# Reviewing a minibinder against a thioesterase domain-containing protein

The surface covered by this binder was a largely helical face of a thioesterase domain-containing protein from the Terrabacteria group. It ran from a charged N-terminal stretch, past small nonpolar and amide side chains, to a hydrophobic patch beside an exposed strand edge. The 80-residue minibinder lay along it mainly through its second helix.

Target sequence: MVAELDEKLARRAMKNVTAQAEMASLRITEAAPGRIAFAIDAPNTVANYHGSVHGGFLATLLEVAAGMVATTLDLNNVALTSAVNFIKRAPVGPLIVRGEVSHAGRSTIVSRCRVEAPDGKLLTEATFTLFVLPPEE

Starting binder: SKKEERRRFLEEMLKEVKAMMKQFEEDLKQDEKEYKEAKKNPGSSPVVILQLAFDISLLRKILADLDIVKRALERALKNI

Structure prediction before any mutation:
Amino acid sequence: MVAELDEKLARRAMKNVTAQAEMASLRITEAAPGRIAFAIDAPNTVANYHGSVHGGFLATLLEVAAGMVATTLDLNNVALTSAVNFIKRAPVGPLIVRGEVSHAGRSTIVSRCRVEAPDGKLLTEATFTLFVLPPEE
Amino acid sequence: SKKEERRRFLEEMLKEVKAMMKQFEEDLKQDEKEYKEAKKNPGSSPVVILQLAFDISLLRKILADLDIVKRALERALKNI
């Protein structure tokens, strides 16, 4: 009863630890105002039995890229909306993720982000709209 | 007994979780120190600064979830 709830909470939290660890190979390769790129080695744990990386992991990579783009502009932000398109199957192993600002207004940032194969082939793309927060004092 | 086996299992899991937290806390302290130094240095690479910020954010999330695991295991041991 109480022990069952505690075990459920512990199991769920360990799943989250595992999910965070799946991001640990992320290495930023380019950073400039309004533009970011990073590489990541997608582990087998984020793929199905065919070796295809699941859409949730790809969407997470794209959201990280969008947040980093905003950081290169020194803007506090919170994601408002996103649209993700899965173009081609993403295999396990090396992936390249890129983000670039397409619009930076007073209160919003629009960024285009993409996941590529190492040869530059487009696998997944997304557009993010971020809300710009006031500067921290 | 089954109860004794379960207690032993939970105690070993708790020991492992605590060891992981200790290592990650040390890693976090080191990364936070490097981040502060990089931010002070005008010659620092934007890549290095963003990588440290990402690594710090990741460690903080892992530690927060490990703390949930630790507390849940402690409660389970108390109520065994």

All structures and binding changes here were predicted by a computational model, and none was observed experimentally. Each mutant was compared with the baseline, the best design up to that point.

## 1. R6H

Adding R6H to the binder was predicted to tighten binding. On the first helix, Arg6 had formed a salt bridge with target Glu7, and the shorter histidine made a hydrogen bond to the same residue. That exchange did not obviously explain the gain. R6H entered the baseline.

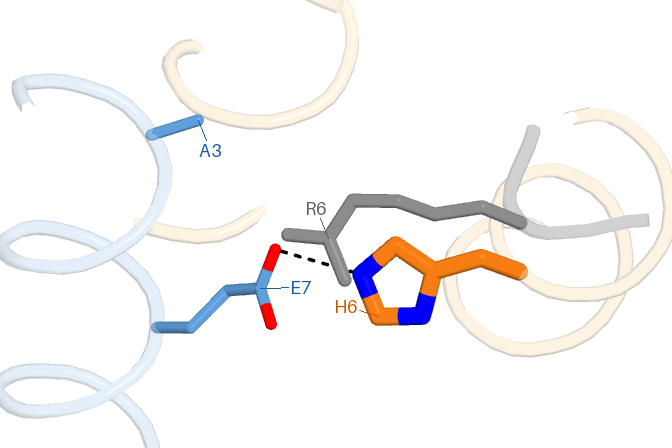
R6H near target Ala3 and Glu7, with the old side chain gray, the new one orange and target residues blue. Here and below, any dashes link polar atoms that lie close in one sampled model; the discussion ignores those that don't recur across predictions.

## 2. L66K

Modelling L66K suggested far poorer binding. Leu66, on the second helix, had rested against target Met14 and Val17, whereas the lysine mutant could not be placed reliably. A charge probably suited that nonpolar patch badly, and leucine stayed.

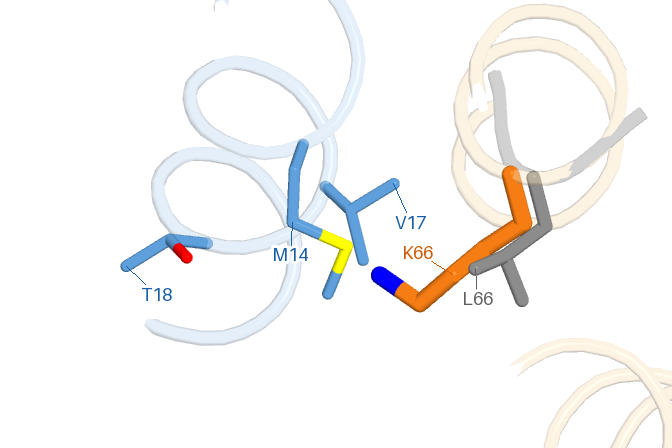
L66K overlaid on the earlier pose, beside target Met14, Val17 and Thr18.

## 3. Q51M, D65V, R75K

When introduced together, Q51M, D65V and R75K severely impaired predicted binding. Along the second helix, Gln51 had hydrogen-bonded to the backbone of target Leu26 and Ile28, Asp65 had touched target Asn16, and Arg75 had paired with target Asp6. No dependable pose emerged, and the loss could not be assigned to one substitution. All were dropped.

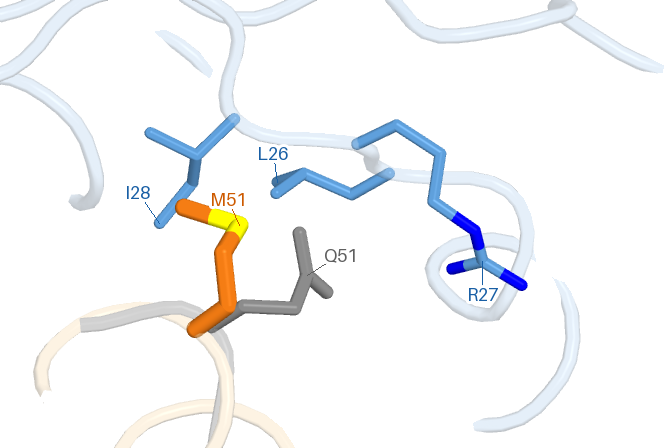
Q51M overlaid on the earlier pose, beside target Leu26, Arg27 and Ile28.

## 4. Q51H

Adding Q51H was expected to make binding much weaker. Gln51 had lain against target Arg27 and Ile28 while bonding to the backbone there; with histidine, the pose became uncertain. Glutamine's amide can donate and accept hydrogen bonds at once, probably with a reach and geometry the ring could not copy. Gln51 remained.

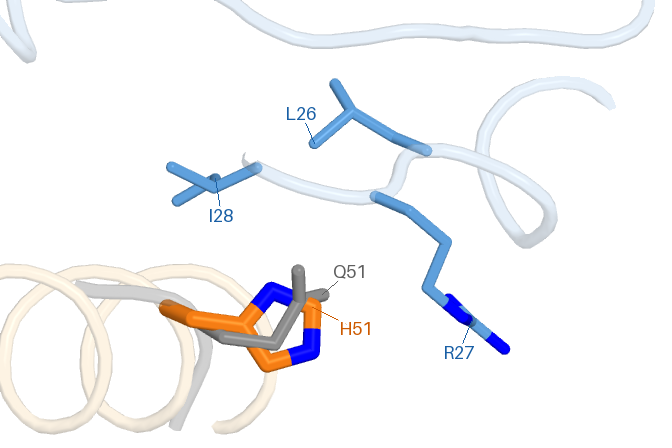
Q51H overlaid on the earlier pose, next to target Leu26, Arg27 and Ile28.

## 5. L10Y, L73Y, R75H

Modelling L10Y, L73Y and R75H suggested essentially unchanged binding. On the first helix, Tyr10 kept leucine's contact with target Glu7 and added a hydrogen bond, while binder His6 lost its own. Tyr73 still touched target Ala10, and His75 replaced the salt bridge to target Asp6 with a hydrogen bond. Binder Ala76 and Asn79 picked up target Asp6 and Val2, respectively. Gains and losses may have cancelled, and the baseline stood.

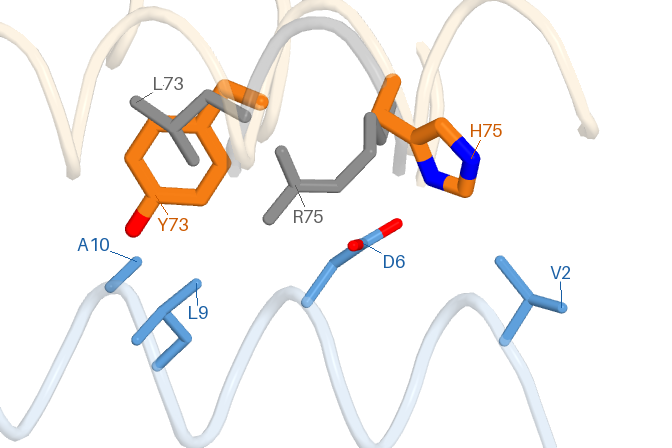
R75H and L73Y near target Val2, Asp6, Leu9 and Ala10.

## 6. V47A, L58Q, L66F

In combination, V47A, L58Q and L66F greatly impaired computed binding. Val47 had covered target Ile28, Glu30 and Ala31; Leu58, target Gln20, Met23 and Ala24; and Leu66, target Met14 and Val17. The mutant had no trustworthy pose and was discarded. Shrinking, adding polarity and adding bulk at once left the cause unresolved.

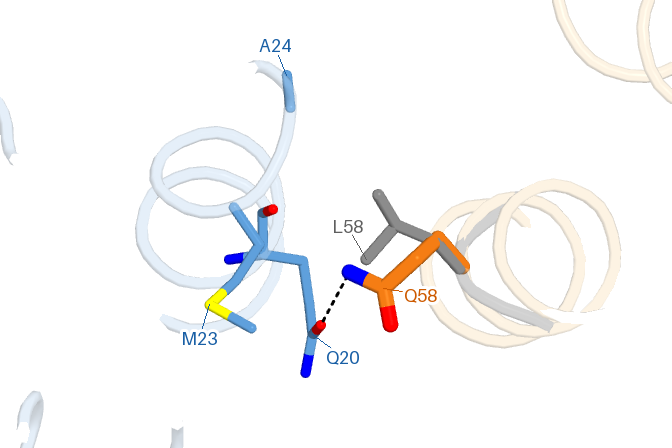
L58Q beside target Gln20, Met23 and Ala24.

## 7. D65N

Adding D65N was predicted to strengthen binding. Asp65, midway along the second helix, had simply leaned on target Asn16. Asparagine kept that contact and added a hydrogen bond. A neutral amide of similar size, able to donate as well as accept, was plausibly the better partner. D65N joined R6H in the baseline.

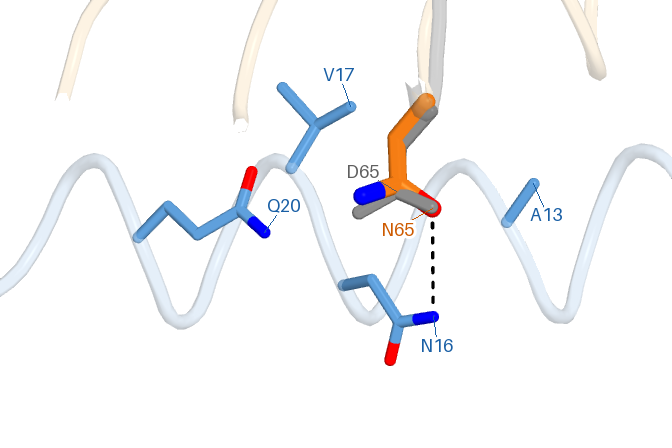
D65N among target Ala13, Asn16, Val17 and Gln20.

## 8. V47I, F54V, L73I

Modelling V47I, F54V and L73I pointed to much poorer binding. Ile47 lost target Ala31, Val54 kept target Met68 but no longer reached Leu26, and Ile73 made no lasting contact with target Ala10. Binder His6 and Leu10 also left target Glu7, and Leu58 left target Met23. Thinner packing probably outweighed a new salt bridge from binder Lys39 to target Asp74, though no substitution was isolated. None was kept.

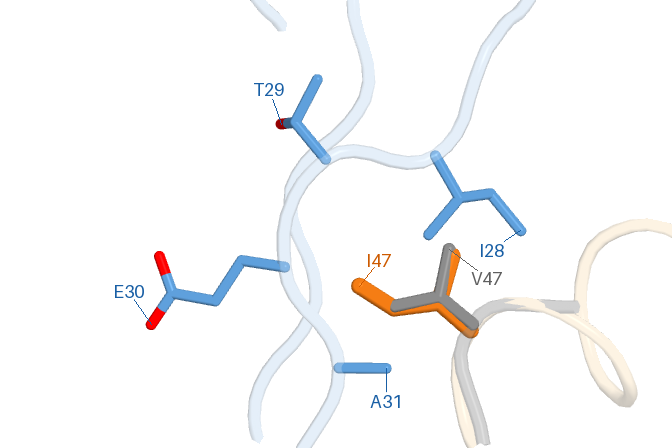
V47I against target Ile28, Thr29, Glu30 and Ala31.

## 9. F54Y, K61I, L66I

When introduced together, F54Y, K61I and L66I sharply reduced predicted affinity. Tyr54 kept phenylalanine's contacts with target Leu26 and Met68 and added a hydrogen bond to the target's Met23 backbone. Ile61 still touched target Gln20, but Ile66 lost target Met14, and binder Asn65 switched from target Asn16 to Gln20. The new bonds apparently did not offset the disturbance, and the set was rejected.

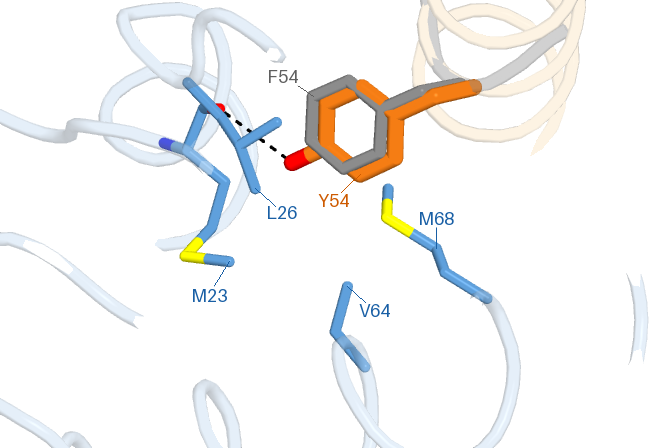
F54Y among target Met23, Leu26, Val64 and Met68.

## 10. I62E

Adding I62E was expected to weaken binding greatly. Ile62 had sat against target Gln20, with a backbone hydrogen bond to it. Glutamate only grazed target Val17, Gln20 and Ala21, where its charge presumably found no partner. Isoleucine stayed.

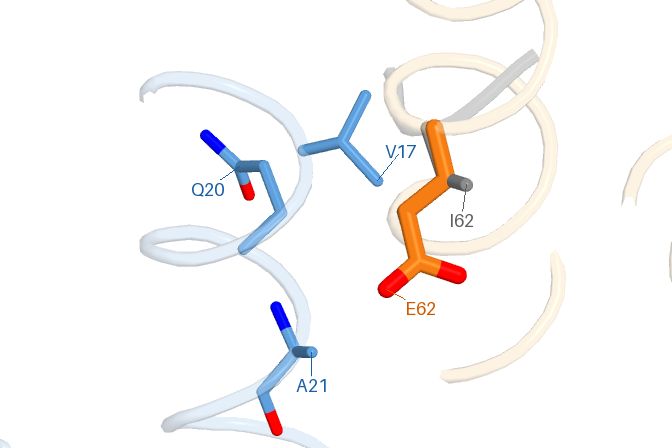
I62E facing target Val17, Gln20 and Ala21.

## 11. V47A

Modelling V47A alone suggested little change in binding. Alanine merely brushed target Ile28 and Ala31, giving up most of valine's contact with the strand. That packing therefore seemed dispensable, pointing to L58Q or L66F as the likelier trouble in mutant 6. The baseline kept valine.

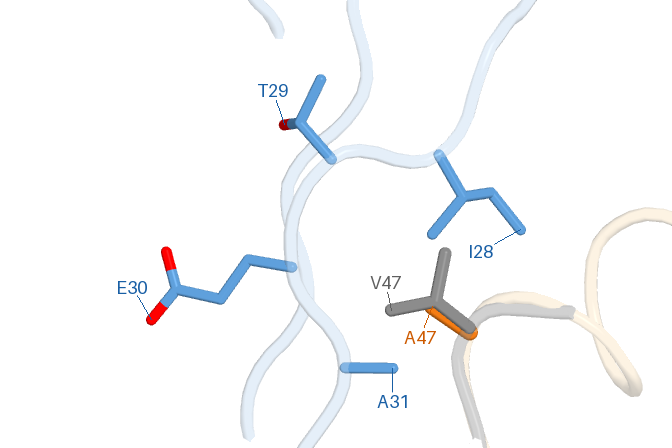
V47A next to target Ile28, Thr29, Glu30 and Ala31.

## 12. I62F

When introduced into the binder, I62F impaired predicted binding. Phenylalanine extended isoleucine's contact with target Gln20 to Val17 and Ala21, but the backbone hydrogen bond disappeared. The rigid ring may have prevented a close approach, and it was not retained.

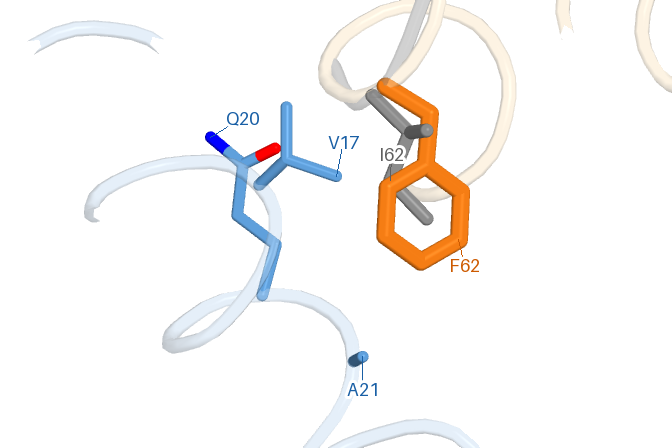
I62F beside target Val17, Gln20 and Ala21.

## 13. Q51D, N65R, N79H

Adding Q51D, N65R and N79H was predicted to make binding far weaker. Gln51 and Asn65 had hydrogen-bonded to the target's backbone and Asn16, respectively, while Asn79 had hardly reached the target's N-terminus. The mutant could not be positioned with confidence and was dropped. Losing Gln51 was a plausible cause, given mutant 4, but was not isolated.

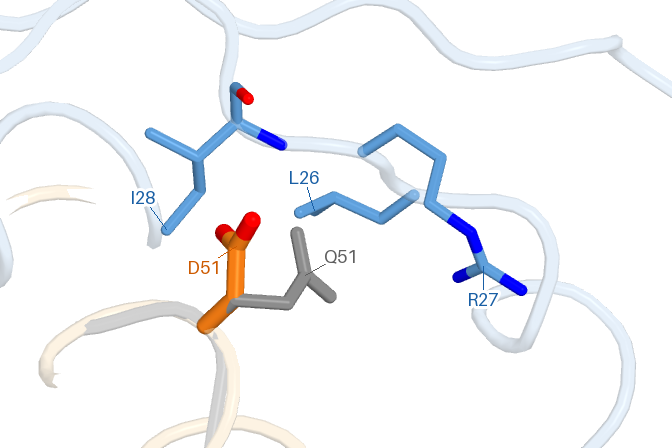
Q51D overlaid on the earlier pose, near target Leu26, Arg27 and Ile28.

## 14. V48A

Modelling V48A indicated roughly unchanged binding. Neither valine nor alanine at this second-helix position made sustained contact with the target, which probably explained the indifference. Valine remained.

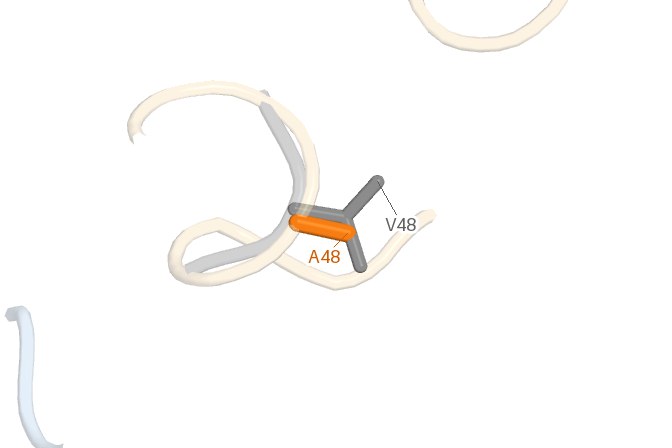
V48A, with no target residue close enough to be drawn.

## 15. A72W

When introduced into the binder, A72W severely impaired computed binding. Ala72 had fitted against target Ala10. Tryptophan also reached target Asp6 and Glu7, but binder His6 and Leu10 lost Glu7, and Leu66 lost target Met14. The large ring probably wedged closely packed helices apart, and alanine stayed.

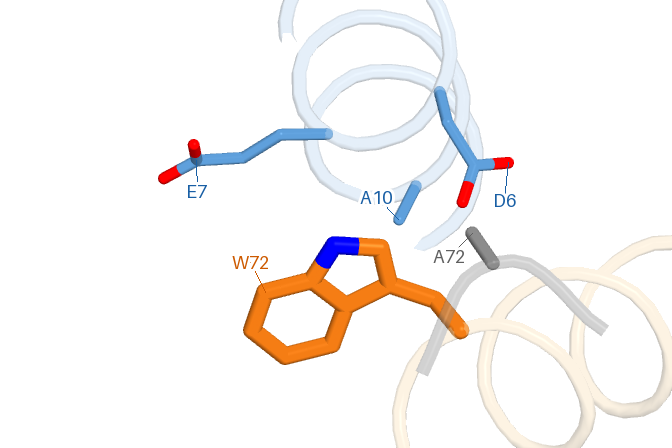
A72W against target Asp6, Glu7 and Ala10.

## 16. P46M, I62M, V69A

Adding P46M, I62M and V69A was predicted to tighten binding. Pro46 had scarcely touched target Ala31, whereas methionine covered target Ala31, Ala32, Pro33 and Thr72. Met62 reached target Val17 and Ala21 while preserving the backbone hydrogen bond to Gln20. Ala69 kept target Ala10 and Met14 but released Ala13, which binder Asn65 picked up. On the first helix, binder Val17 and Met20 gained target Met14. Flexible side chains and a smaller residue between the helices may have allowed a closer fit, though none could be credited alone. All were kept.

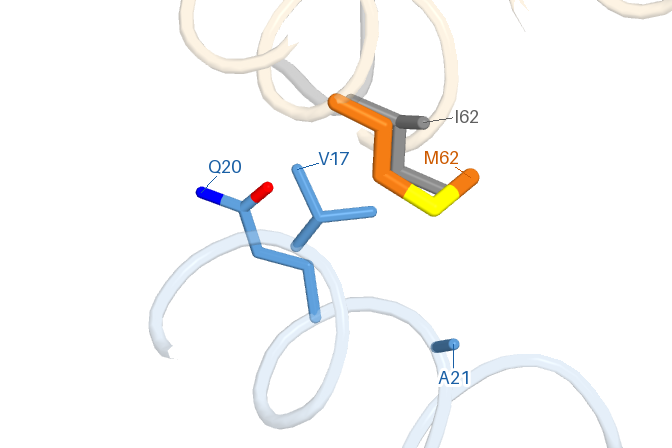
I62M among target Val17, Gln20 and Ala21.

## The best design and what the target favored

The best design carried R6H, P46M, I62M, D65N and V69A. Its predicted binding was far better than the starting binder's, with a confidently modelled interface.

Final binder: SKKEEHRRFLEEMLKEVKAMMKQFEEDLKQDEKEYKEAKKNPGSSMVVILQLAFDISLLRKMLANLDIAKRALERALKNI

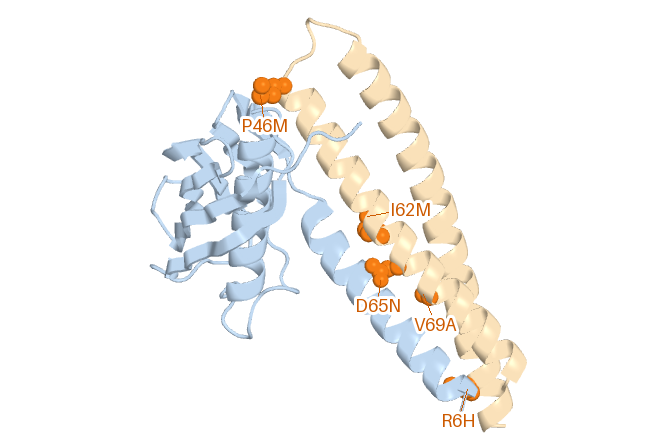
The final complex, with the target pale blue, the binder pale orange and side chains that differ from the start as orange spheres.

The predictions favored glutamine at binder position 51 for the target's exposed backbone, asparagine at 65 for target Asn16, and histidine at 6 for target Glu7. Between these polar contacts, they favored leucine at 66, a nonpolar, non-aromatic side chain at 62, and a small residue at 72. Binder Phe54 and Leu58 covered the hydrophobic patch, and Met46 and Ala69 belonged to the best design, but all were changed only in combinations. Binder positions 47 and 48 tolerated alanine. The predictions argued against replacing Gln51, placing charge at 62 or 66, and forcing large rings into 62 or 72.